# Recognition of an arginine-rich surface on BetI

The site on the HTH-type transcriptional regulator BetI posed a problem of mixed chemistry. Its helices displayed many arginines, interspersed with acidic and aliphatic residues, so a partner had to cover nonpolar surface without stranding charged groups away from water. The structures and binding effects described here were all computed, not measured.

The target sequence was: MDELETVKANRIARRQNRKPSRIAQERKLDLIDAAIRDIAAKGYDKVTVSTICEEAGFSRGLIGHYFSSKDALLLEAVETVARRLGDAIRRAAASAGPNPMDRLYAVIHASFTPPGCTAEHMAVWVALTGTARWSPDLRDLYQRIWRGYRTDVGRLLDRAAKSQKIEIDVKVCALAFSQIVEGLWISCNADPDVVSTEEAEECCRTFVNAIFQIRD

The starting design, a 63-residue minibinder, was: MKLSLLDFPFFLYHPEIIKEYLELVEGYEDLDDEEKEEVEKEYRKLKERYEREEEEEDRRRRR

Co-folded model of the target and the binder:
Amino acid sequence: MDELETVKANRIARRQNRKPSRIAQERKLDLIDAAIRDIAAKGYDKVTVSTICEEAGFSRGLIGHYFSSKDALLLEAVETVARRLGDAIRRAAASAGPNPMDRLYAVIHASFTPPGCTAEHMAVWVALTGTARWSPDLRDLYQRIWRGYRTDVGRLLDRAAKSQKIEIDVKVCALAFSQIVEGLWISCNADPDVVSTEEAEECCRTFVNAIFQIRD
Amino acid sequence: MKLSLLDFPFFLYHPEIIKEYLELVEGYEDLDDEEKEEVEKEYRKLKERYEREEEEEDRRRRR
Repeated sequence: MDELETVKANRIARRQNRKPSRIAQERKLDLIDAAIRDIAAKGYDKVTVSTICEEAGFSRGLIGHYFSSKDALLLEAVETVARRLGDAIRRAAASAGPNPMDRLYAVIHASFTPPGCTAEHMAVWVALTGTARWSPDLRDLYQRIWRGYRTDVGRLLDRAAKSQKIEIDVKVCALAFSQIVEGLWISCNADPDVVSTEEAEECCRTFVNAIFQIRD
Repeated sequence: MKLSLLDFPFFLYHPEIIKEYLELVEGYEDLDDEEKEEVEKEYRKLKERYEREEEEEDRRRRR
């Protein structure tokens, strides 16, 4: 019996009792989800604490209990979106089997498909990119997210290259892959009638196939 | 200070660690601070196991 089973058992018992602290956390998450929706609907420039309250159905006084500013809400929205993406990527990789290329294809799919990515999530990514330069906390978060993404994509690319006995510049290829994904989120968000998520996936697949000289 | 479960690695070549991680963080968004602390403690153990397995893999691949 390991501590993982103990943590799961304790969590189940506490959930069944509906603790006040658990209810407060549920309300905080409702505000974060409302912020995600509001950013997607209006663009970050037009979002205010008041517009998020209206979206959530909360009074303005209540929101101040949870968050001090709209940038603090954006920070939490980005962390939430990034975690949902990371979990979707992990599930996709775990289900893809041992072939490195199949894992790459699964990661691509998860990056453009719910629950890892929605149209609303892409708007949050655009808001982060547009704000990060002027906010140290958001800049630090941007750097952590994309550095980590490049590191793990780099491991996938490295394993695929070794299995095929091909030499690649793992660092450059991982950078290129991550920038293609971010750029496609920007394009899908700005011009969804022209750039669909299906076309974005194909763009990423085409890139990785070219790296490894794979024909359809 | 909260443990950021955004911190990589994604464990992409460790399906057993991925499974344990996903079970550990199920419903993390809804957890209170005490529950999150329990998850963070167990996450550190998973990360240490991952790091040990990666070091062992690196030793095997030398030569």

Each mutant was made from the working design, the best one up to that point.

## L3S

The L3S mutant seemed, by prediction, to bind more strongly than the starting design. Neither leucine nor serine at this loop position kept a steady hold on BetI. Elsewhere, binder Lys2 left the like-charged target Lys28 but lost its salt bridge to target Glu76, so the contacts offered no clear explanation. The change was kept.

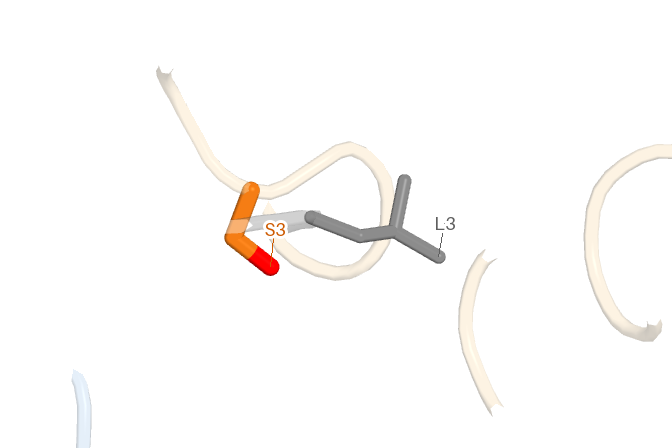
L3S, with the old side chain gray and the new one orange; target residues, blue in close-ups, were too distant to draw. Only one of the repeated predictions is pictured each time, with dashes for its possible hydrogen bonds; only those that persist from model to model count as bonds in the text.

## Y13D and D30E

Against the working design, the Y13D/D30E mutant won on predicted affinity. In the binder's first loop, Tyr13 had rested against target Leu156 and Arg159; aspartate instead formed a salt bridge with Arg159, while neighboring binder Leu12 gained contact with target Ile89 and Ala93. Binder position 30 stayed peripheral. Charge pairing was a plausible cause, though the changes were not separated. Both were kept.

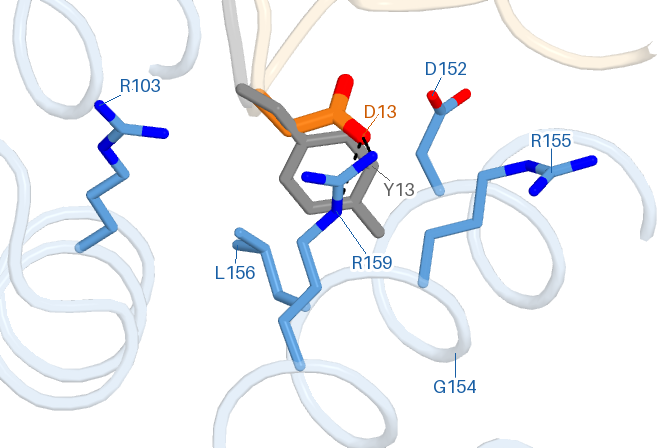
Y13D beside target Arg103, Leu156 and Arg159.

## F8G and L31F

Computationally, the binder carrying F8G and L31F bound better than the working design. Glycine gave up the contacts of binder Phe8 with target Ile145 and Gly148, and binder position 31 only grazed BetI before and after. New backbone hydrogen bonds joined binder Phe11 to target Asp152 and binder Glu30 to target Arg22. Glycine's flexibility may have let the loop settle, but either change could have been responsible. Both were carried forward.

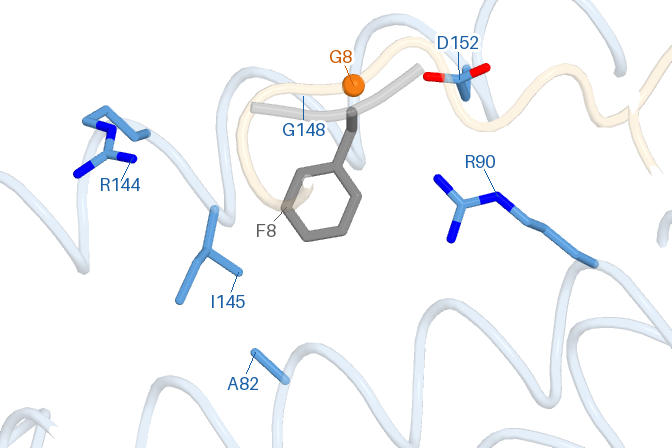
F8G near target Ile145, Gly148 and Asp152.

## L22V and E35S

The L22V/E35S mutant appeared in the model to bind far less strongly than the working design. On the binder's first helix, Leu22 had lain against target Asp87 and Arg91, whereas the shorter valine found no steady partner. On its second, serine removed the salt bridge from Glu35 to target Arg22. The binder shifted, also losing polar links to target Lys19 and Gln25. Either change might have unseated it, and neither was kept.

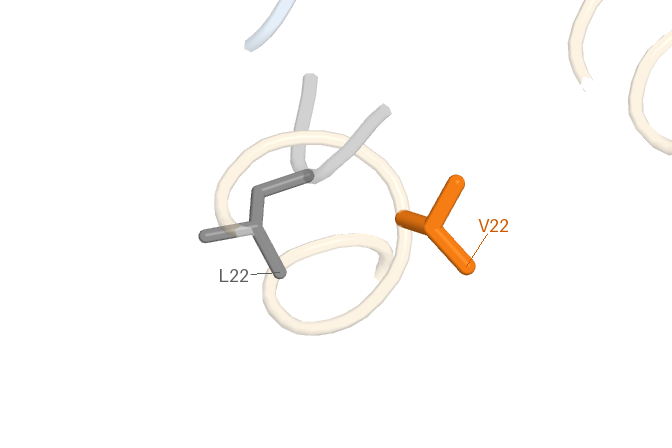
L22V, with the old binder laid onto the new pose and no target residue near enough to draw.

## D7G

The D7G mutant roughly tied with the working design on predicted affinity. Glycine removed the salt bridge from binder loop residue Asp7 to target Arg144, while binder Phe10 gained contact with target Gly86. The bridge was apparently dispensable, or its loss was offset. Aspartate stayed.

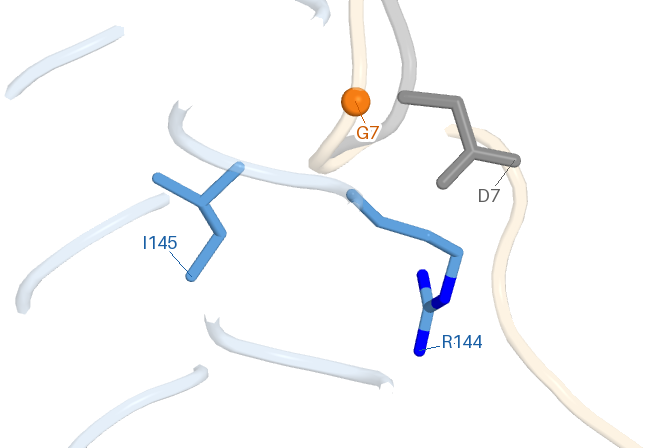
D7G beside target Arg144 and Ile145.

## L22Y and K36L

In the calculations, the binder carrying L22Y and K36L bound far less favorably than the working design. It could not be placed reliably on BetI. Tyrosine may have been too bulky where binder Leu22 met target Asp87 and Arg91. Binder Lys36, on the second helix, had only brushed target Gln25, although an effect on folding remained possible. Both changes were dropped.

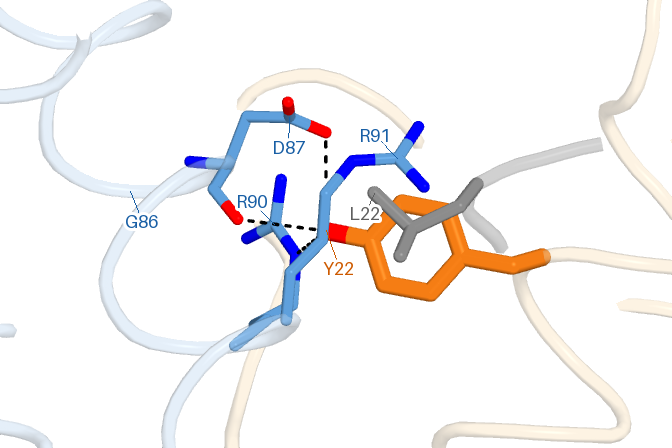
L22Y near target Asp87, Arg90 and Arg91.

## K2Q and Y21D

The K2Q/Y21D mutant was predicted to bind much more weakly than the working design, and was discarded. No dependable bound arrangement emerged. Binder Lys2 had by then paired with target Asp140, and Tyr21, on the binder's first helix, had leaned on target Arg90. An aromatic ring offers arginine a broad surface that aspartate lacks, but the lost lysine charge may also have mattered.

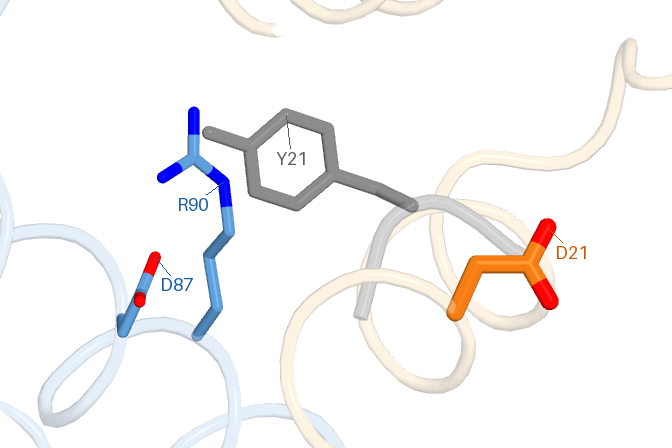
Y21D laid onto the earlier design's pose, beside target Asp87 and Arg90.

## S3Q and E29L

Against the working design, the S3Q/E29L mutant lost on computed affinity and was set aside. Binder loop residue Glu29 had formed salt bridges with target Arg83 and Arg84. Leucine still touched both and kept the backbone hydrogen bond to target Gln25, suggesting that packing could not replace charge. However, binder position 3 also lost a backbone hydrogen bond that it had acquired with target Arg144.

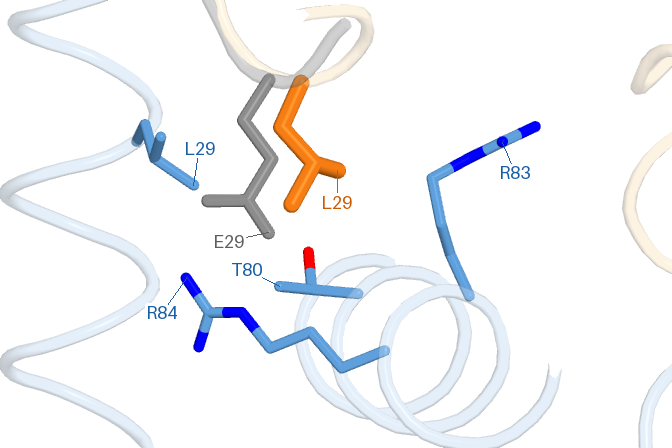
E29L among target Leu29, Thr80, Arg83 and Arg84.

## E30K

Computationally, the binder carrying E30K bound comparably to the working design. This loop position traded a backbone hydrogen bond to target Arg22 for contact with target Glu26 and Leu29. Tolerance of a reversal suggested that its charge mattered little. Glutamate was retained.

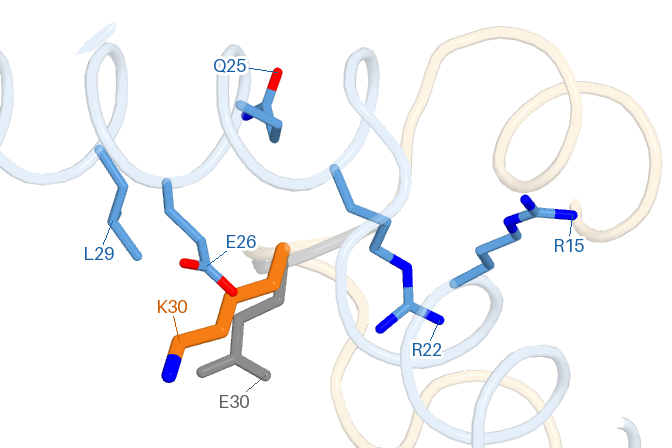
E30K near target Arg22, Glu26 and Leu29.

## L12R and F31L

The L12R/F31L mutant seemed, by prediction, to bind far less strongly than the working design, and was rejected. Its position on BetI was uncertain. Binder Leu12 had nestled among target Ile89, Arg90, Ala93, Asp152 and Leu156, a largely aliphatic patch where burying arginine would probably be costly. Binder Phe31 had hardly met the target, making its reversion the less likely cause.

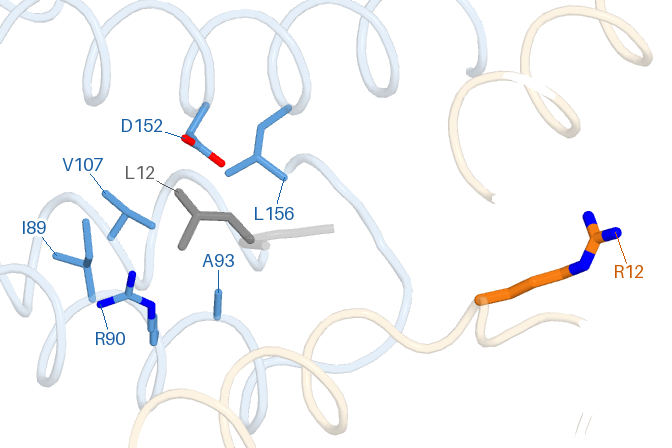
L12R laid onto the earlier design's pose, among target Ile89, Ala93, Val107 and Leu156.

## F10Y and I18Q

On modelled affinity, the F10Y/I18Q mutant lost to the working design and was not kept. Tyrosine preserved the contacts of binder Phe10 with target Ile89, Arg90 and Asp152. On the binder's first helix, Gln18 touched target Arg90 and Ala94 as isoleucine had, adding hydrogen bonds to target Arg103 and the Arg90 backbone, although binder Pro15 left target Ala94. The contacts did not readily explain the loss; stripping water from the new polar groups may have cost more than they returned.

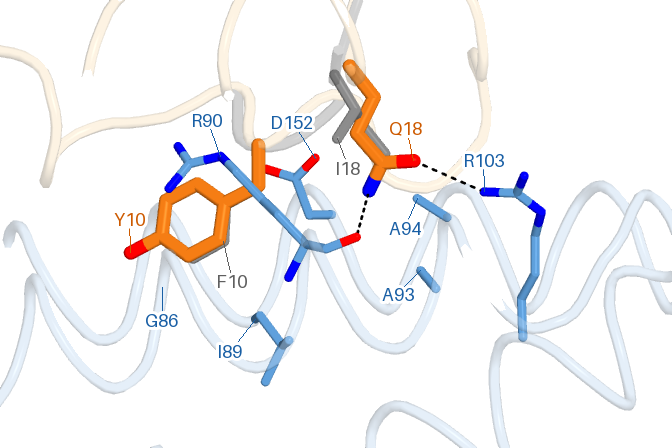
F10Y and I18Q near target Ile89, Arg90, Ala94, Arg103 and Asp152.

## P15Q and E29S

The binder carrying P15Q and E29S was computed to bind far less favorably than the working design. No trustworthy complex resulted. Pro15, on the binder's first helix, had covered target Ala94, and serine could not reproduce the ion pairing of binder Glu29 with target Arg83 and Arg84. Either loss could have contributed, and both changes were dropped.

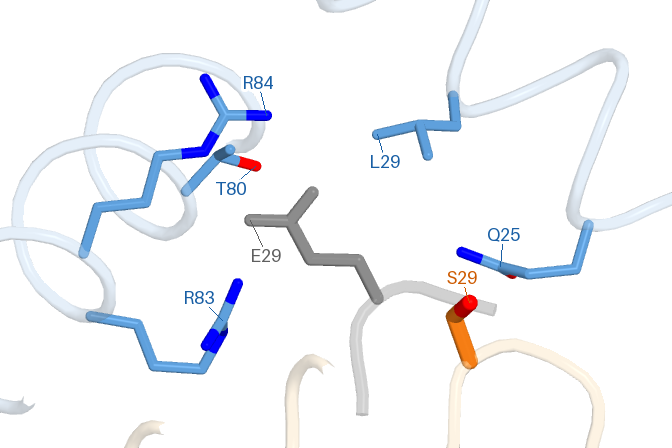
E29S laid onto the earlier design's pose, near target Gln25, Arg83 and Arg84.

## P9S and D13Y

The P9S/D13Y mutant appeared in the model to bind much more weakly than the working design, and was discarded. Binder Ser9 hydrogen-bonded to target Asp152, which proline had only skimmed, and tyrosine reduced the salt bridge with target Arg159 to a hydrogen bond and packing. Binder Phe10 lost its packing against target Ile89 and Arg90. Removing proline's rigidity may have disturbed the loop, compounding the lost charge.

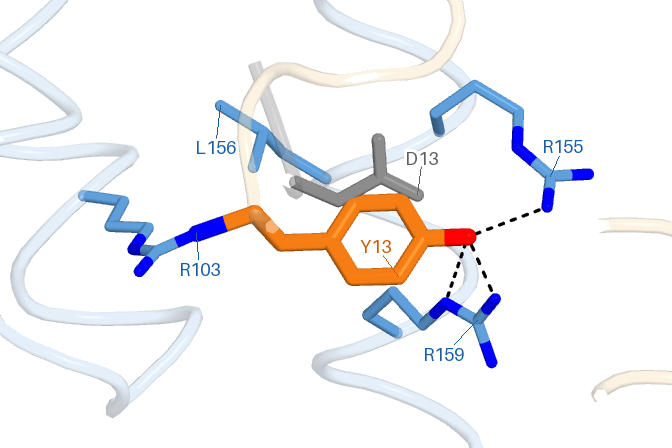
D13Y beside target Arg103, Leu156 and Arg159.

## D13F

Against the working design, the D13F mutant lost on predicted affinity. The ring lay along target Arg155, Leu156 and Arg159, but the position forfeited its salt bridge to Arg159 and its backbone hydrogen bond to target Arg103. This isolated change supported the inference that a carboxylate suited the spot better than an aromatic ring. Aspartate stayed.

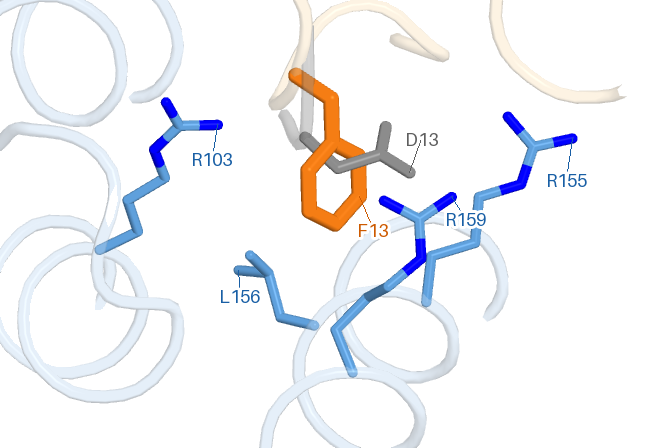
D13F beside target Arg103, Arg155, Leu156 and Arg159.

## L6H

Computationally, the binder carrying L6H bound about as well as the working design. Histidine kept this loop position's contacts with target Glu79, Ala82 and Arg83 and added target Leu141. The partly polar surface apparently accepted either side chain, and leucine was retained.

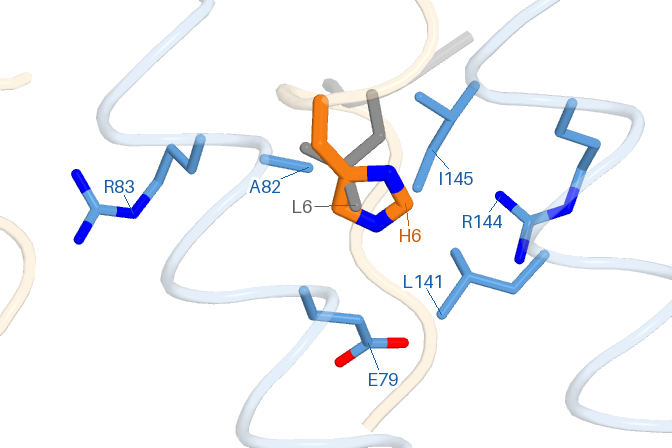
L6H near target Glu79, Ala82, Arg83 and Leu141.

## D13H and E29F

The D13H/E29F mutant was predicted to bind far less strongly than the working design, and was rejected. Its binding geometry could not be established. The changes removed the carboxylates facing target Arg159 and target Arg83 and Arg84, consistent with a need for acids at these positions, though their separate shares were unknown.

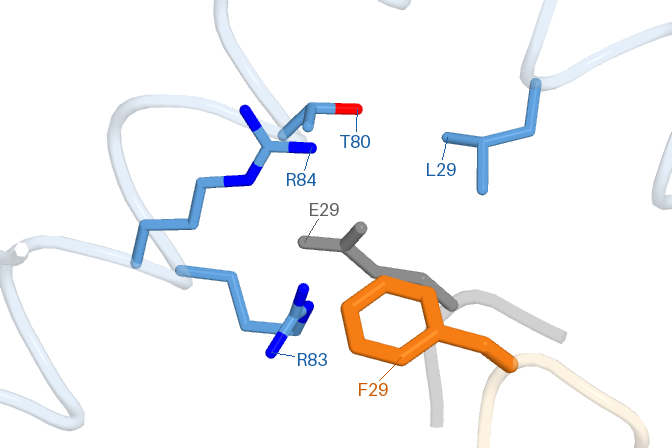
E29F laid onto the earlier design's pose, near target Leu29, Arg83 and Arg84.

## The resulting design

The best design carried L3S, F8G, Y13D, D30E and L31F. It was predicted to bind far better than the start, with a confidently modelled interface.

Its sequence was: MKSSLLDGPFFLDHPEIIKEYLELVEGYEEFDDEEKEEVEKEYRKLKERYEREEEEEDRRRRR

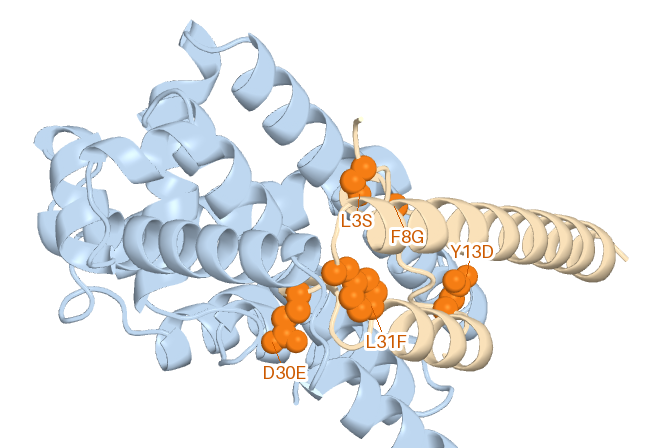
The final complex, with the target pale blue, the binder pale orange and side chains differing from the start as orange spheres.

## What the predictions favored

The predictions favored a nonpolar center flanked by acids. Binder Phe10 and Leu12 covered the patch around target Ile89, while binder Pro15, Ile18, Tyr21 and Leu22 laid aliphatic or aromatic surface along target Arg90, Arg91 and Ala94. Binder Asp13 paired with target Arg159, binder Glu29 with target Arg83 and Arg84, and binder Glu35 with target Arg22. Among these preferences, only that for Asp13 was isolated by a single change.

Binder positions 6, 7 and 30 tolerated the replacements tried, and small residues served at 3 and 8. The changes to avoid, judged mostly from paired substitutions, were adding charge or polarity to the center, resizing binder Leu22, replacing binder Pro9, and neutralizing the binder's acids at 13, 29 and 35.